# Minibinder design review: Rieske domain-containing protein

The target is a Rieske domain-containing protein.

Target sequence: MAEFVKVCKVSDIPQGTGKCVEVAGKAVALFRVDGDIHAIKNLCPHQGGPLADGMMDGKEVLCPWHEWRFDVVSGNSSSVPRARVRTYNVKVEGEDVLLDPE

Starting binder sequence: MTEMERLRERFLANLYIIVEENPEVKLTERALRIFLSGVEDLEPDMTDAEIRTYVEAFVESWK

The two are predicted to dock like this:
């Protein structure tokens, strides 16, 4: 059974970059795309860079250390075939952003 | 052995081969930890060629 946990307010998530939240011991990066909020693992598989600190290019985030690109909706990389980061389920209730860490 | 455990072993085998081919690269404990964390998110149906490409890209970044 999914258990959504409030992690921040909608207003806490900037445009053009992301916000890192911690839930159940996991660091998760939140991004705004086309009026929706999406969540991916914060740890870049390249060298461990924080994806939440990256700049957005459309729906892709660029890792701030070495610029591997990840689609924040799917988790897939366009930089290396088959590379990806896991995604998380997110929903918005009023002003609250809720995340299922499972 | 699970599919993910088998995938991890295929990735590690490729990692050690490619690191051996690139003696300037130091495979630190941190690098290995990041490598294995990344593999956990991957699909188990990756081909040997796809695995090699991923590992080559990883090793290149740690030069």
């Amino acid at each position: 059974m999914a258990e959504f946990v409030k992690v921040c307010k909608v207003s806490d998530i900037p445009q053009g970059t992301g916000k890192c939240v911690e839930v159940a011991g996991k660091a998760v990066a939140l991004f705004r795309v086309d009026g929706d909020i999406h969540a991916i693992k914060n740890l870049c598989p390249h060298q461990g860079g924080p994806l939440a600190d990256g700049m957005m290019d459309g729906k892709e985030v660029l890792c701030p250390w070495h610029e591997w690109r990840f689609d924040v909706v799917s988790g897939n990389s366009s930089s290396v075939p088959r590379a990806r980061v896991r995604t998380y389920n997110v929903k918005v209730e009023g002003e609250d952003v809720l995340l299922d860490p499972e | 052995m699970t599919e993910m455990e088998r995938l991890r072993e295929r990735f590690l085998a490729n990692l050690y081969i490619i690191v051996e081919e690139n003696p300037e690269v130091k495979l630190t404990e941190r690098a290995l930890r990041i490598f294995l964390s990344g593999v956990e998110d991957l699909e188990p149906d990756m081909t040997d060629a796809e695995i090699r490409t991923y590992v080559e890209a990883f090793v290149e970044s740690w030069k």

All structures and binding outcomes here are computational predictions, and none comes from an experiment.

## Round 1

Changing the binder's aspartate 41 to glutamine, leucine 42 to asparagine and serine 61 to glutamine is predicted to be strongly deleterious. In the starting design, Asp41 forms a salt bridge with target Lys41, Leu42 rests on target Ala83, and Ser61 hydrogen-bonds to target His46. The variant cannot be placed reliably. Losing a charge and a neighboring nonpolar contact may explain this, and the starting design is kept.

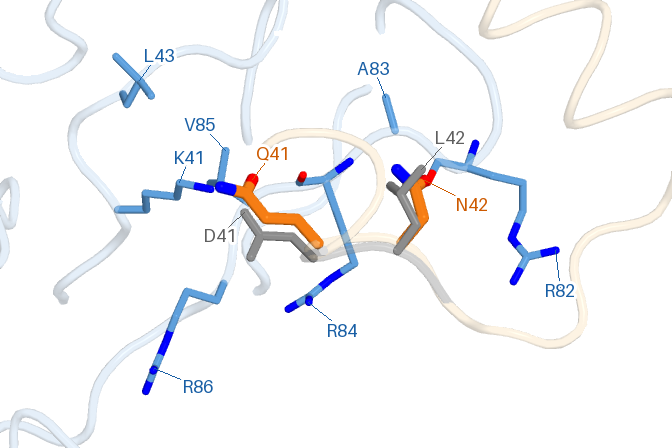
Aspartate 41 to glutamine and leucine 42 to asparagine, overlaid on the earlier pose, with old side chains gray, new ones orange, and target residues including Lys41 and Ala83 blue. Dashes in these pictures mark polar contacts in a single prediction; only those that persist from model to model count as bonds in the text.

## Round 2

With leucine 7 to phenylalanine, tyrosine 54 to phenylalanine and serine 61 to isoleucine, the binder underperforms the start in silico. Position 7 has no steady target contact, and Phe54 still meets target Ala83. Ile61 lies against target His46, Gln47 and His66 but gives up serine's hydrogen bond to His46, a possible cost that this round does not isolate.

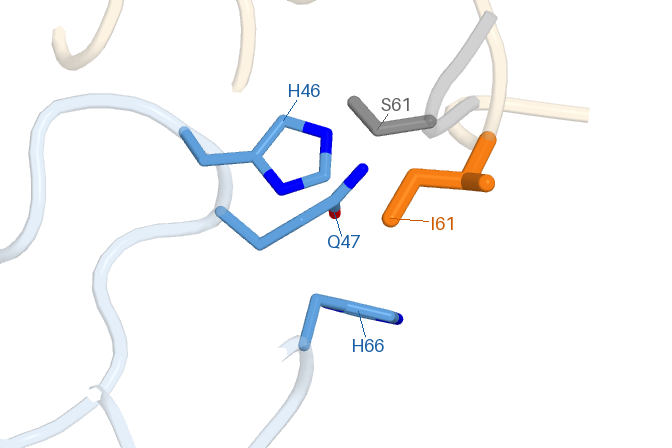
Serine 61 to isoleucine beside target His46, Gln47 and His66.

## Round 3

Methionine 46 to tryptophan, tyrosine 54 to isoleucine and tryptophan 62 to threonine are together computed to be highly unfavorable. The original side chains touch target Arg82, Ala83 and Gln47, respectively. No dependable pose emerges, perhaps because the substitutions reshape both ends of the interface at once.

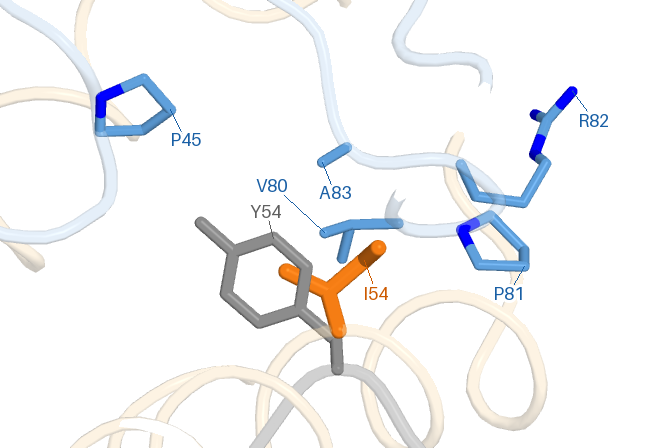
Tyrosine 54 to isoleucine near target Pro45, Val80 and Ala83.

## Round 4

A variant combining leucine 42 to glutamate, methionine 46 to isoleucine and tyrosine 54 to phenylalanine greatly underperforms in silico. Binder Leu42 and Tyr54 originally share target Ala83, while Met46 lies along target Arg82. A carboxylate may be poorly suited beside alanine's methyl group, though the new pose is too uncertain to confirm it.

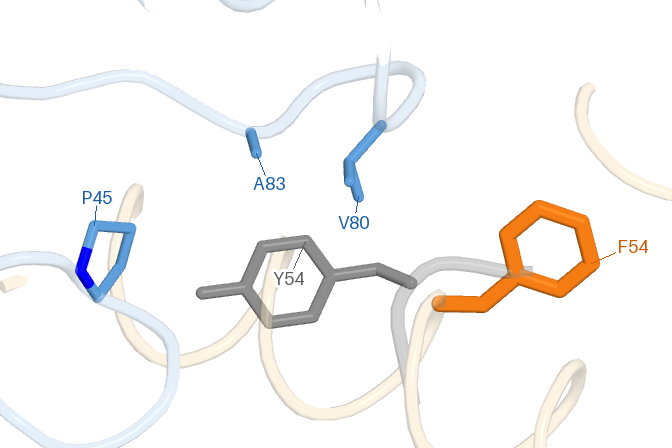
Tyrosine 54 to phenylalanine near target Pro45, Val80 and Ala83.

## Round 5

Substituting phenylalanine 11 to methionine, serine 37 to tyrosine and tryptophan 62 to tyrosine is predicted to be beneficial, making this the best design so far. Tyr37 keeps the backbone hydrogen bond to target Lys41 and trades serine's side-chain bond for packing against target Lys41 and Leu43. Tyr62 preserves tryptophan's contacts with target His46 and Gln47, and position 11 stays off the interface.

Elsewhere, binder Phe58 now meets target His46, and Ser61 gains a hydrogen bond to target Gln47, although Ile34 and Asp41 lose some packing. The added contacts plausibly help, but no substitution can be credited alone.

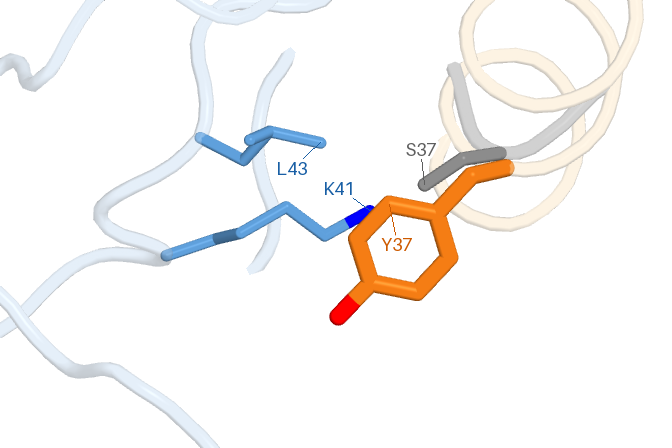
Serine 37 to tyrosine beside target Lys41 and Leu43.

## Round 6

Alanine 31 to arginine, made alone, is computed to be highly favorable and is carried forward. Alanine has no steady target contact, whereas arginine hydrogen-bonds to target Gln47. Its length and hydrogen-bond donors probably let it reach a polar partner that a methyl group cannot.

The binder's C-terminal end also adjusts, which may contribute. Phe58 gains a backbone hydrogen bond to target His46 as Tyr62 loses its bond to that residue, and Ser61 shifts its packing from His46 to target His66.

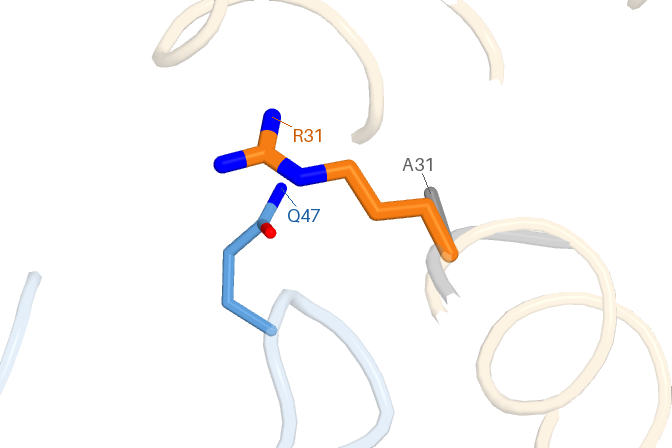
Alanine 31 to arginine beside target Gln47.

## Round 7

Aspartate 41 to glutamate, leucine 42 to tyrosine and tyrosine 54 to valine are predicted to be severely deleterious relative to the best design so far. No reliable pose results. Glutamate retains the charge that pairs with target Lys41, but its extra length may upset aspartate's hydrogen bond to the backbone of target Arg86. Altering both side chains on target Ala83 could equally be responsible.

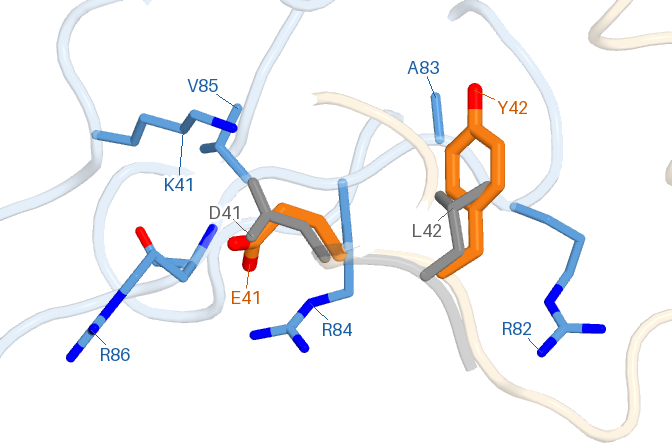
Aspartate 41 to glutamate and leucine 42 to tyrosine, overlaid on the earlier pose near target Lys41, Ala83 and Arg86.

## Round 8

With tyrosine 37 to phenylalanine, phenylalanine 58 to methionine and tyrosine 62 to lysine, the design underperforms in silico by a wide margin. Beforehand, Tyr37 contacts target Leu43, Phe58 sits against target His46, and Tyr62 grazes target Gln47. Removing the C-terminal aromatic rings may matter, but the variant has no trustworthy placement to inspect.

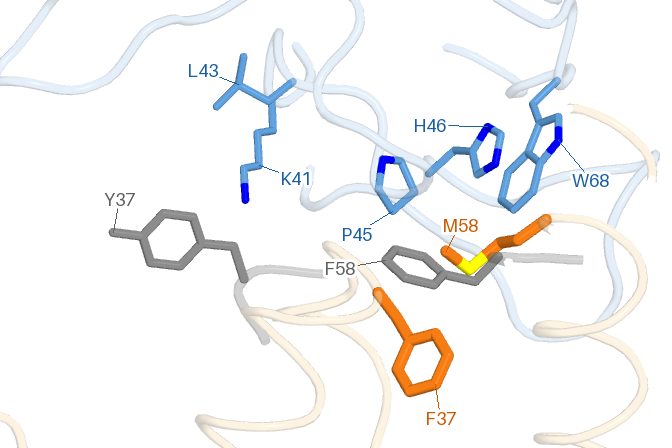
Phenylalanine 58 to methionine and tyrosine 37 to phenylalanine near target Lys41, Leu43, His46 and Trp68.

## Round 9

The combination of isoleucine 34 to tyrosine, aspartate 41 to proline and phenylalanine 58 to tyrosine is computed to be very unfavorable. The binding mode is unresolved. Larger side chains might crowd target Pro45 and Gln47, where Ile34 sits, or target His46, where Phe58 sits. Proline also removes the charge facing target Lys41 and may distort the binder's second helix.

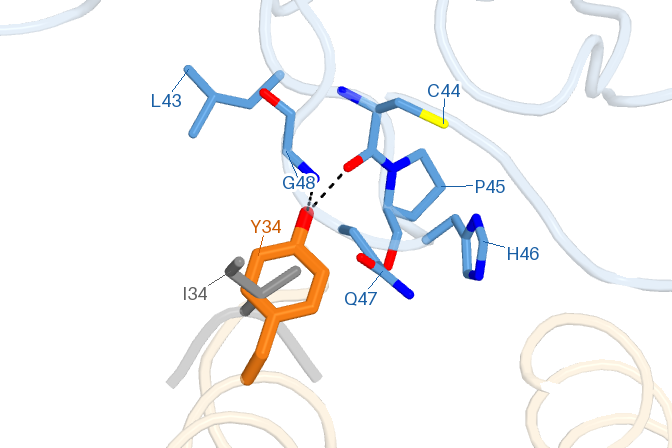
Isoleucine 34 to tyrosine beside target Leu43 through Gly48.

## Round 10

Arginine 30 to asparagine, aspartate 41 to glutamine and leucine 42 to tyrosine are jointly predicted to be strongly deleterious. Arg30 only brushes target Gln47 in the best design so far. Losing the salt bridge to target Lys41 or adding bulk at target Ala83 therefore seems a likelier cause, though the variant's contacts cannot be assigned.

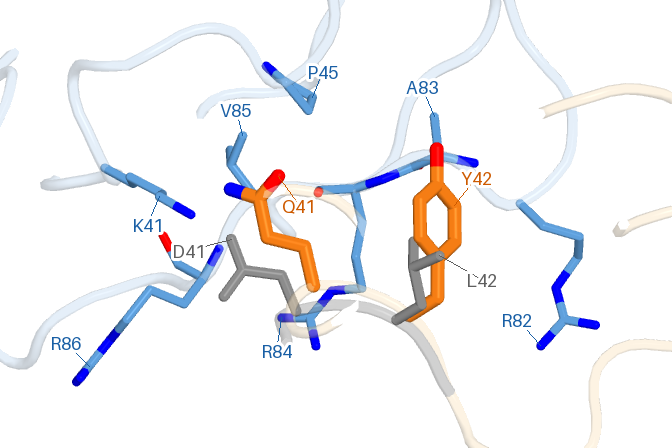
Aspartate 41 to glutamine and leucine 42 to tyrosine, overlaid on the earlier pose near target Lys41 and Arg82 through Arg86.

## Round 11

Changing isoleucine 34 to asparagine, tyrosine 37 to serine and phenylalanine 58 to isoleucine gives a design that greatly underperforms in silico. Asn34 replaces packing on target Pro45 and Gln47 with a hydrogen bond to the Pro45 backbone. Ser37 bonds to target Lys41 but leaves target Leu43. Ile58 touches target His46 and Trp68 but lacks the earlier backbone bonds to His46 and Gln47. The new contacts apparently do not repay those lost.

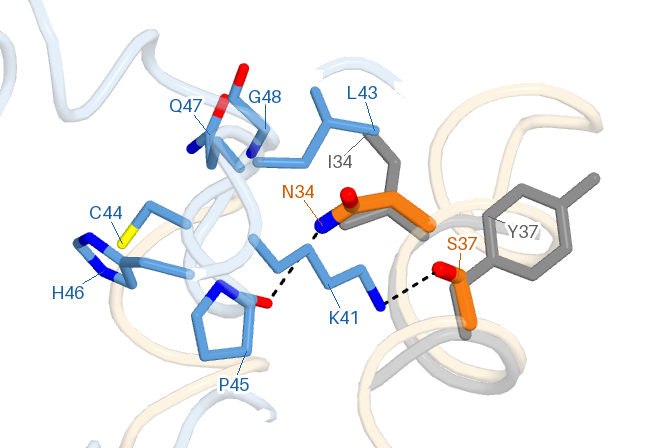
Isoleucine 34 to asparagine and tyrosine 37 to serine near target Lys41, Leu43, Pro45 and Gln47.

## Round 12

Methionine 4 to arginine, glutamate 43 to aspartate and serine 61 to isoleucine are predicted to be roughly neutral and are not kept. Position 4 stays off the interface, and either acid at 43 forms a salt bridge with target Arg82. Ile61 loses serine's contacts with target Gln47 and His66, while binder Arg31 gains packing against Gln47. Those serine contacts appear dispensable in this setting.

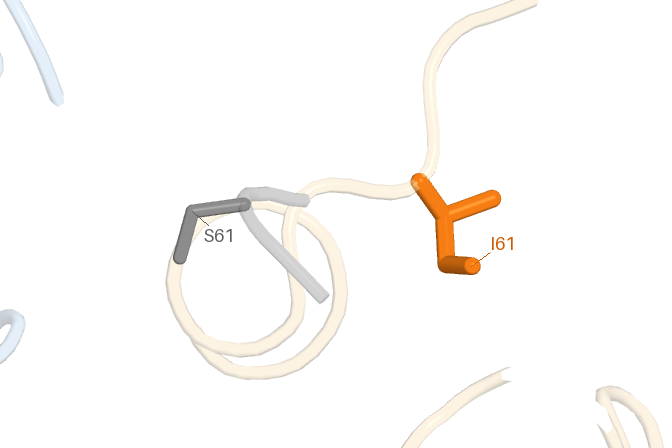
Serine 61 to isoleucine, with the old binder overlaid on the new pose and no target residue close enough to draw.

## Round 13

With tyrosine 37 to aspartate, glycine 38 to alanine and alanine 49 to glutamate, the variant outperforms the best design so far in silico and replaces it. Asp37 exchanges packing on target Leu43 and a backbone bond to target Lys41 for a salt bridge with that lysine, which now pairs with both binder Asp37 and Asp41.

Ala38 settles against target Pro45, which glycine hardly reaches, and alanine also generally steadies helices. Position 49 has no steady contact, while binder Tyr62 gains one with target His66. Charge pairing and closer packing are both plausible contributors.

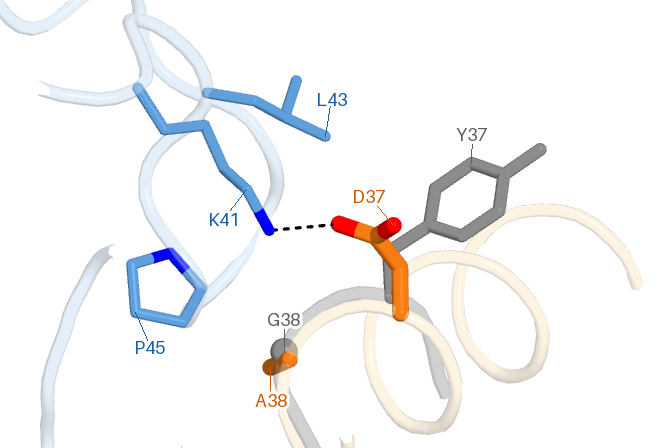
Tyrosine 37 to aspartate and glycine 38 to alanine beside target Lys41, Leu43 and Pro45.

## Round 14

Arginine 31 to methionine, aspartate 37 to serine and alanine 38 to glycine are computed to be highly unfavorable together. Arg31's contact with target Gln47, by now faint, disappears with methionine. Ser37 offers target Lys41 hydrogen bonds in place of a salt bridge, and Gly38 scarcely meets target Pro45. The loss probably reflects undoing features gained in rounds 6 and 13.

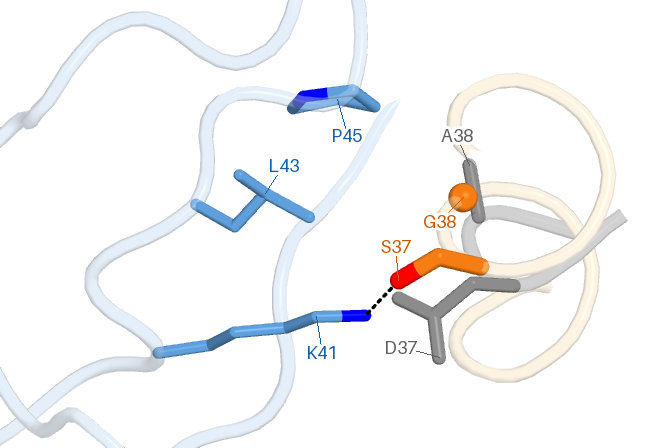
Aspartate 37 to serine and alanine 38 to glycine beside target Lys41, Leu43 and Pro45.

## Round 15

A design carrying aspartate 41 to leucine, glutamate 50 to valine and glutamate 60 to lysine severely underperforms in silico. Asp41 and Glu50 ordinarily pair with target Lys41 and Arg82, while Glu60 only skims target His46. The variant finds no convincing pose, possibly because it withdraws acids from a basic surface.

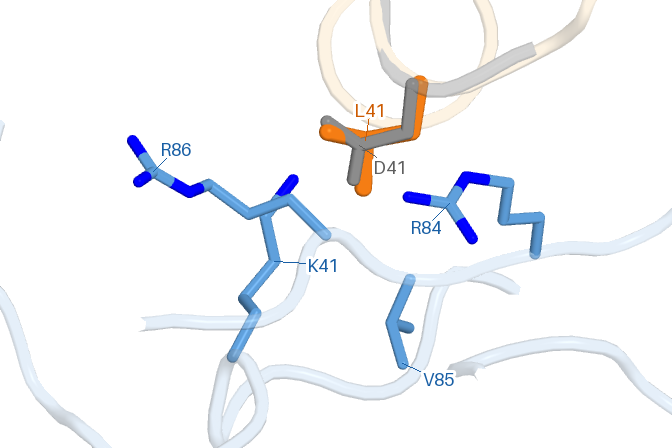
Aspartate 41 to leucine, overlaid on the earlier pose near target Lys41, Arg84, Val85 and Arg86.

## Round 16

On its own, glutamate 50 to arginine is predicted to be strongly deleterious. Glu50, on the binder's third helix, lies against target Arg82 and forms a salt bridge with it. Reversing this charge is enough to lose a reliable pose, most likely because attraction becomes repulsion.

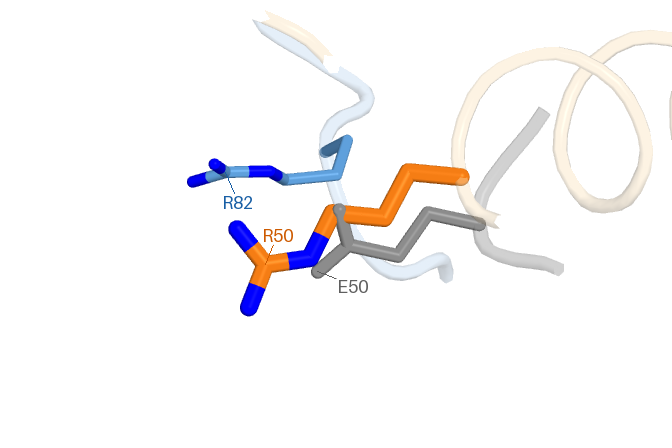
Glutamate 50 to arginine beside target Arg82.

## Round 17

Combining alanine 38 to glycine, glutamate 43 to proline and tyrosine 62 to tryptophan is computed to be very unfavorable. Gly38 loses most of the contact with target Pro45. Pro43 touches target Arg82 but cannot form the salt bridge, and Trp62 keeps target Gln47 but loses His66. Binder Phe58 also loses its backbone bond to target His46. Any of these losses could contribute.

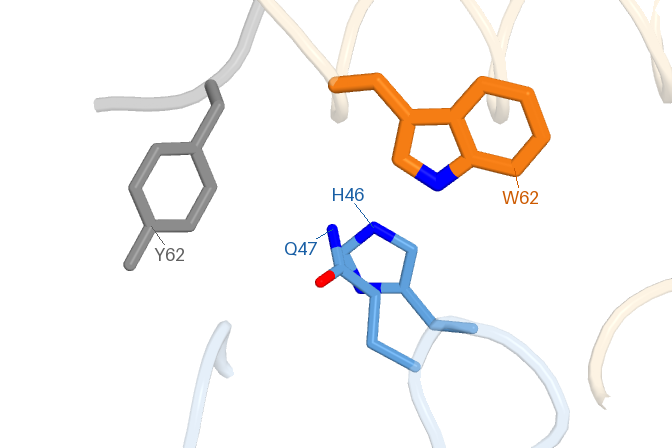
Tyrosine 62 to tryptophan near target His46 and Gln47, with the old binder overlaid on the new pose.

## Round 18

With arginine 31 to isoleucine, aspartate 37 to glutamate and tyrosine 54 to phenylalanine, the binder underperforms heavily in silico. Ile31 loses the light contact with target Gln47. Glu37 touches target Leu43 and makes a backbone bond to target Lys41 but no salt bridge, suggesting that length matters alongside charge. Phe54 still meets target Ala83, while binder Ile34 and Tyr62 lose target Pro45 and His66, respectively.

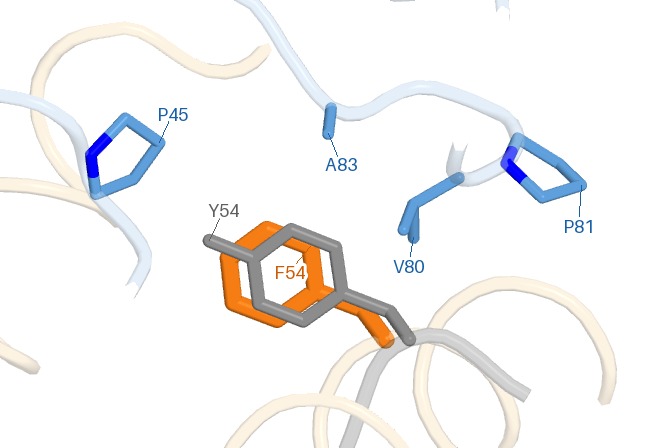
Tyrosine 54 to phenylalanine near target Pro45, Val80, Pro81 and Ala83.

## Final design and what the predictions favor

The overall best is the round 13 design, which greatly outperforms the start in silico and has a confidently predicted interface. It carries phenylalanine 11 to methionine, alanine 31 to arginine, serine 37 to aspartate, glycine 38 to alanine, alanine 49 to glutamate and tryptophan 62 to tyrosine.

Final sequence: MTEMERLRERMLANLYIIVEENPEVKLTERRLRIFLDAVEDLEPDMTDEEIRTYVEAFVESYK

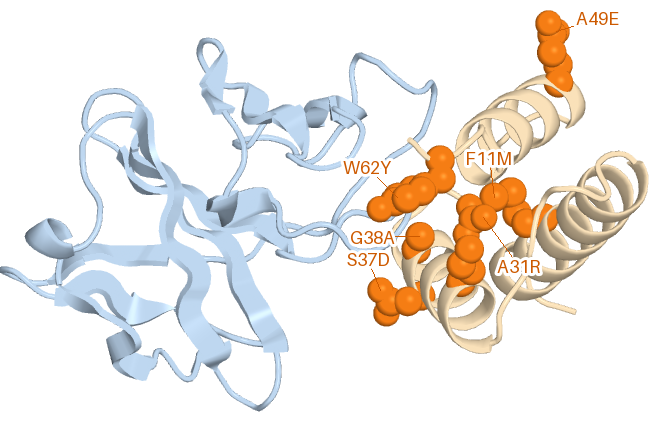
The final complex, with the target pale blue, the binder pale orange and side chains that differ from the start as orange spheres.

The predictions favor acids facing the target's basic residues: aspartates at binder positions 37 and 41 for target Lys41, and Glu43, Asp45 and Glu50 around target Arg82. Aspartate also appears acceptable at 43. Near target Gln47 they favor arginine at 31, although its direct contact fades in the final model, where binder Arg30 bonds to the Gln47 backbone.

The favored packing places binder Ile34 and Ala38 on target Pro45, Leu42 and Tyr54 on target Ala83, and Met46 along target Arg82. Aromatic rings complete the interface, with Phe58 on target His46 and Tyr62 on target Gln47 and His66.

The predictions argue against a positive charge at binder position 50, replacing Asp41 or Leu42, glycine at 38, and nonaromatic residues at 54 or 58. Only the substitutions in rounds 6 and 16 are tested alone, so the preferences at 31 and 50 are the firmest, and the rest are inferred from grouped substitutions and modelled contacts.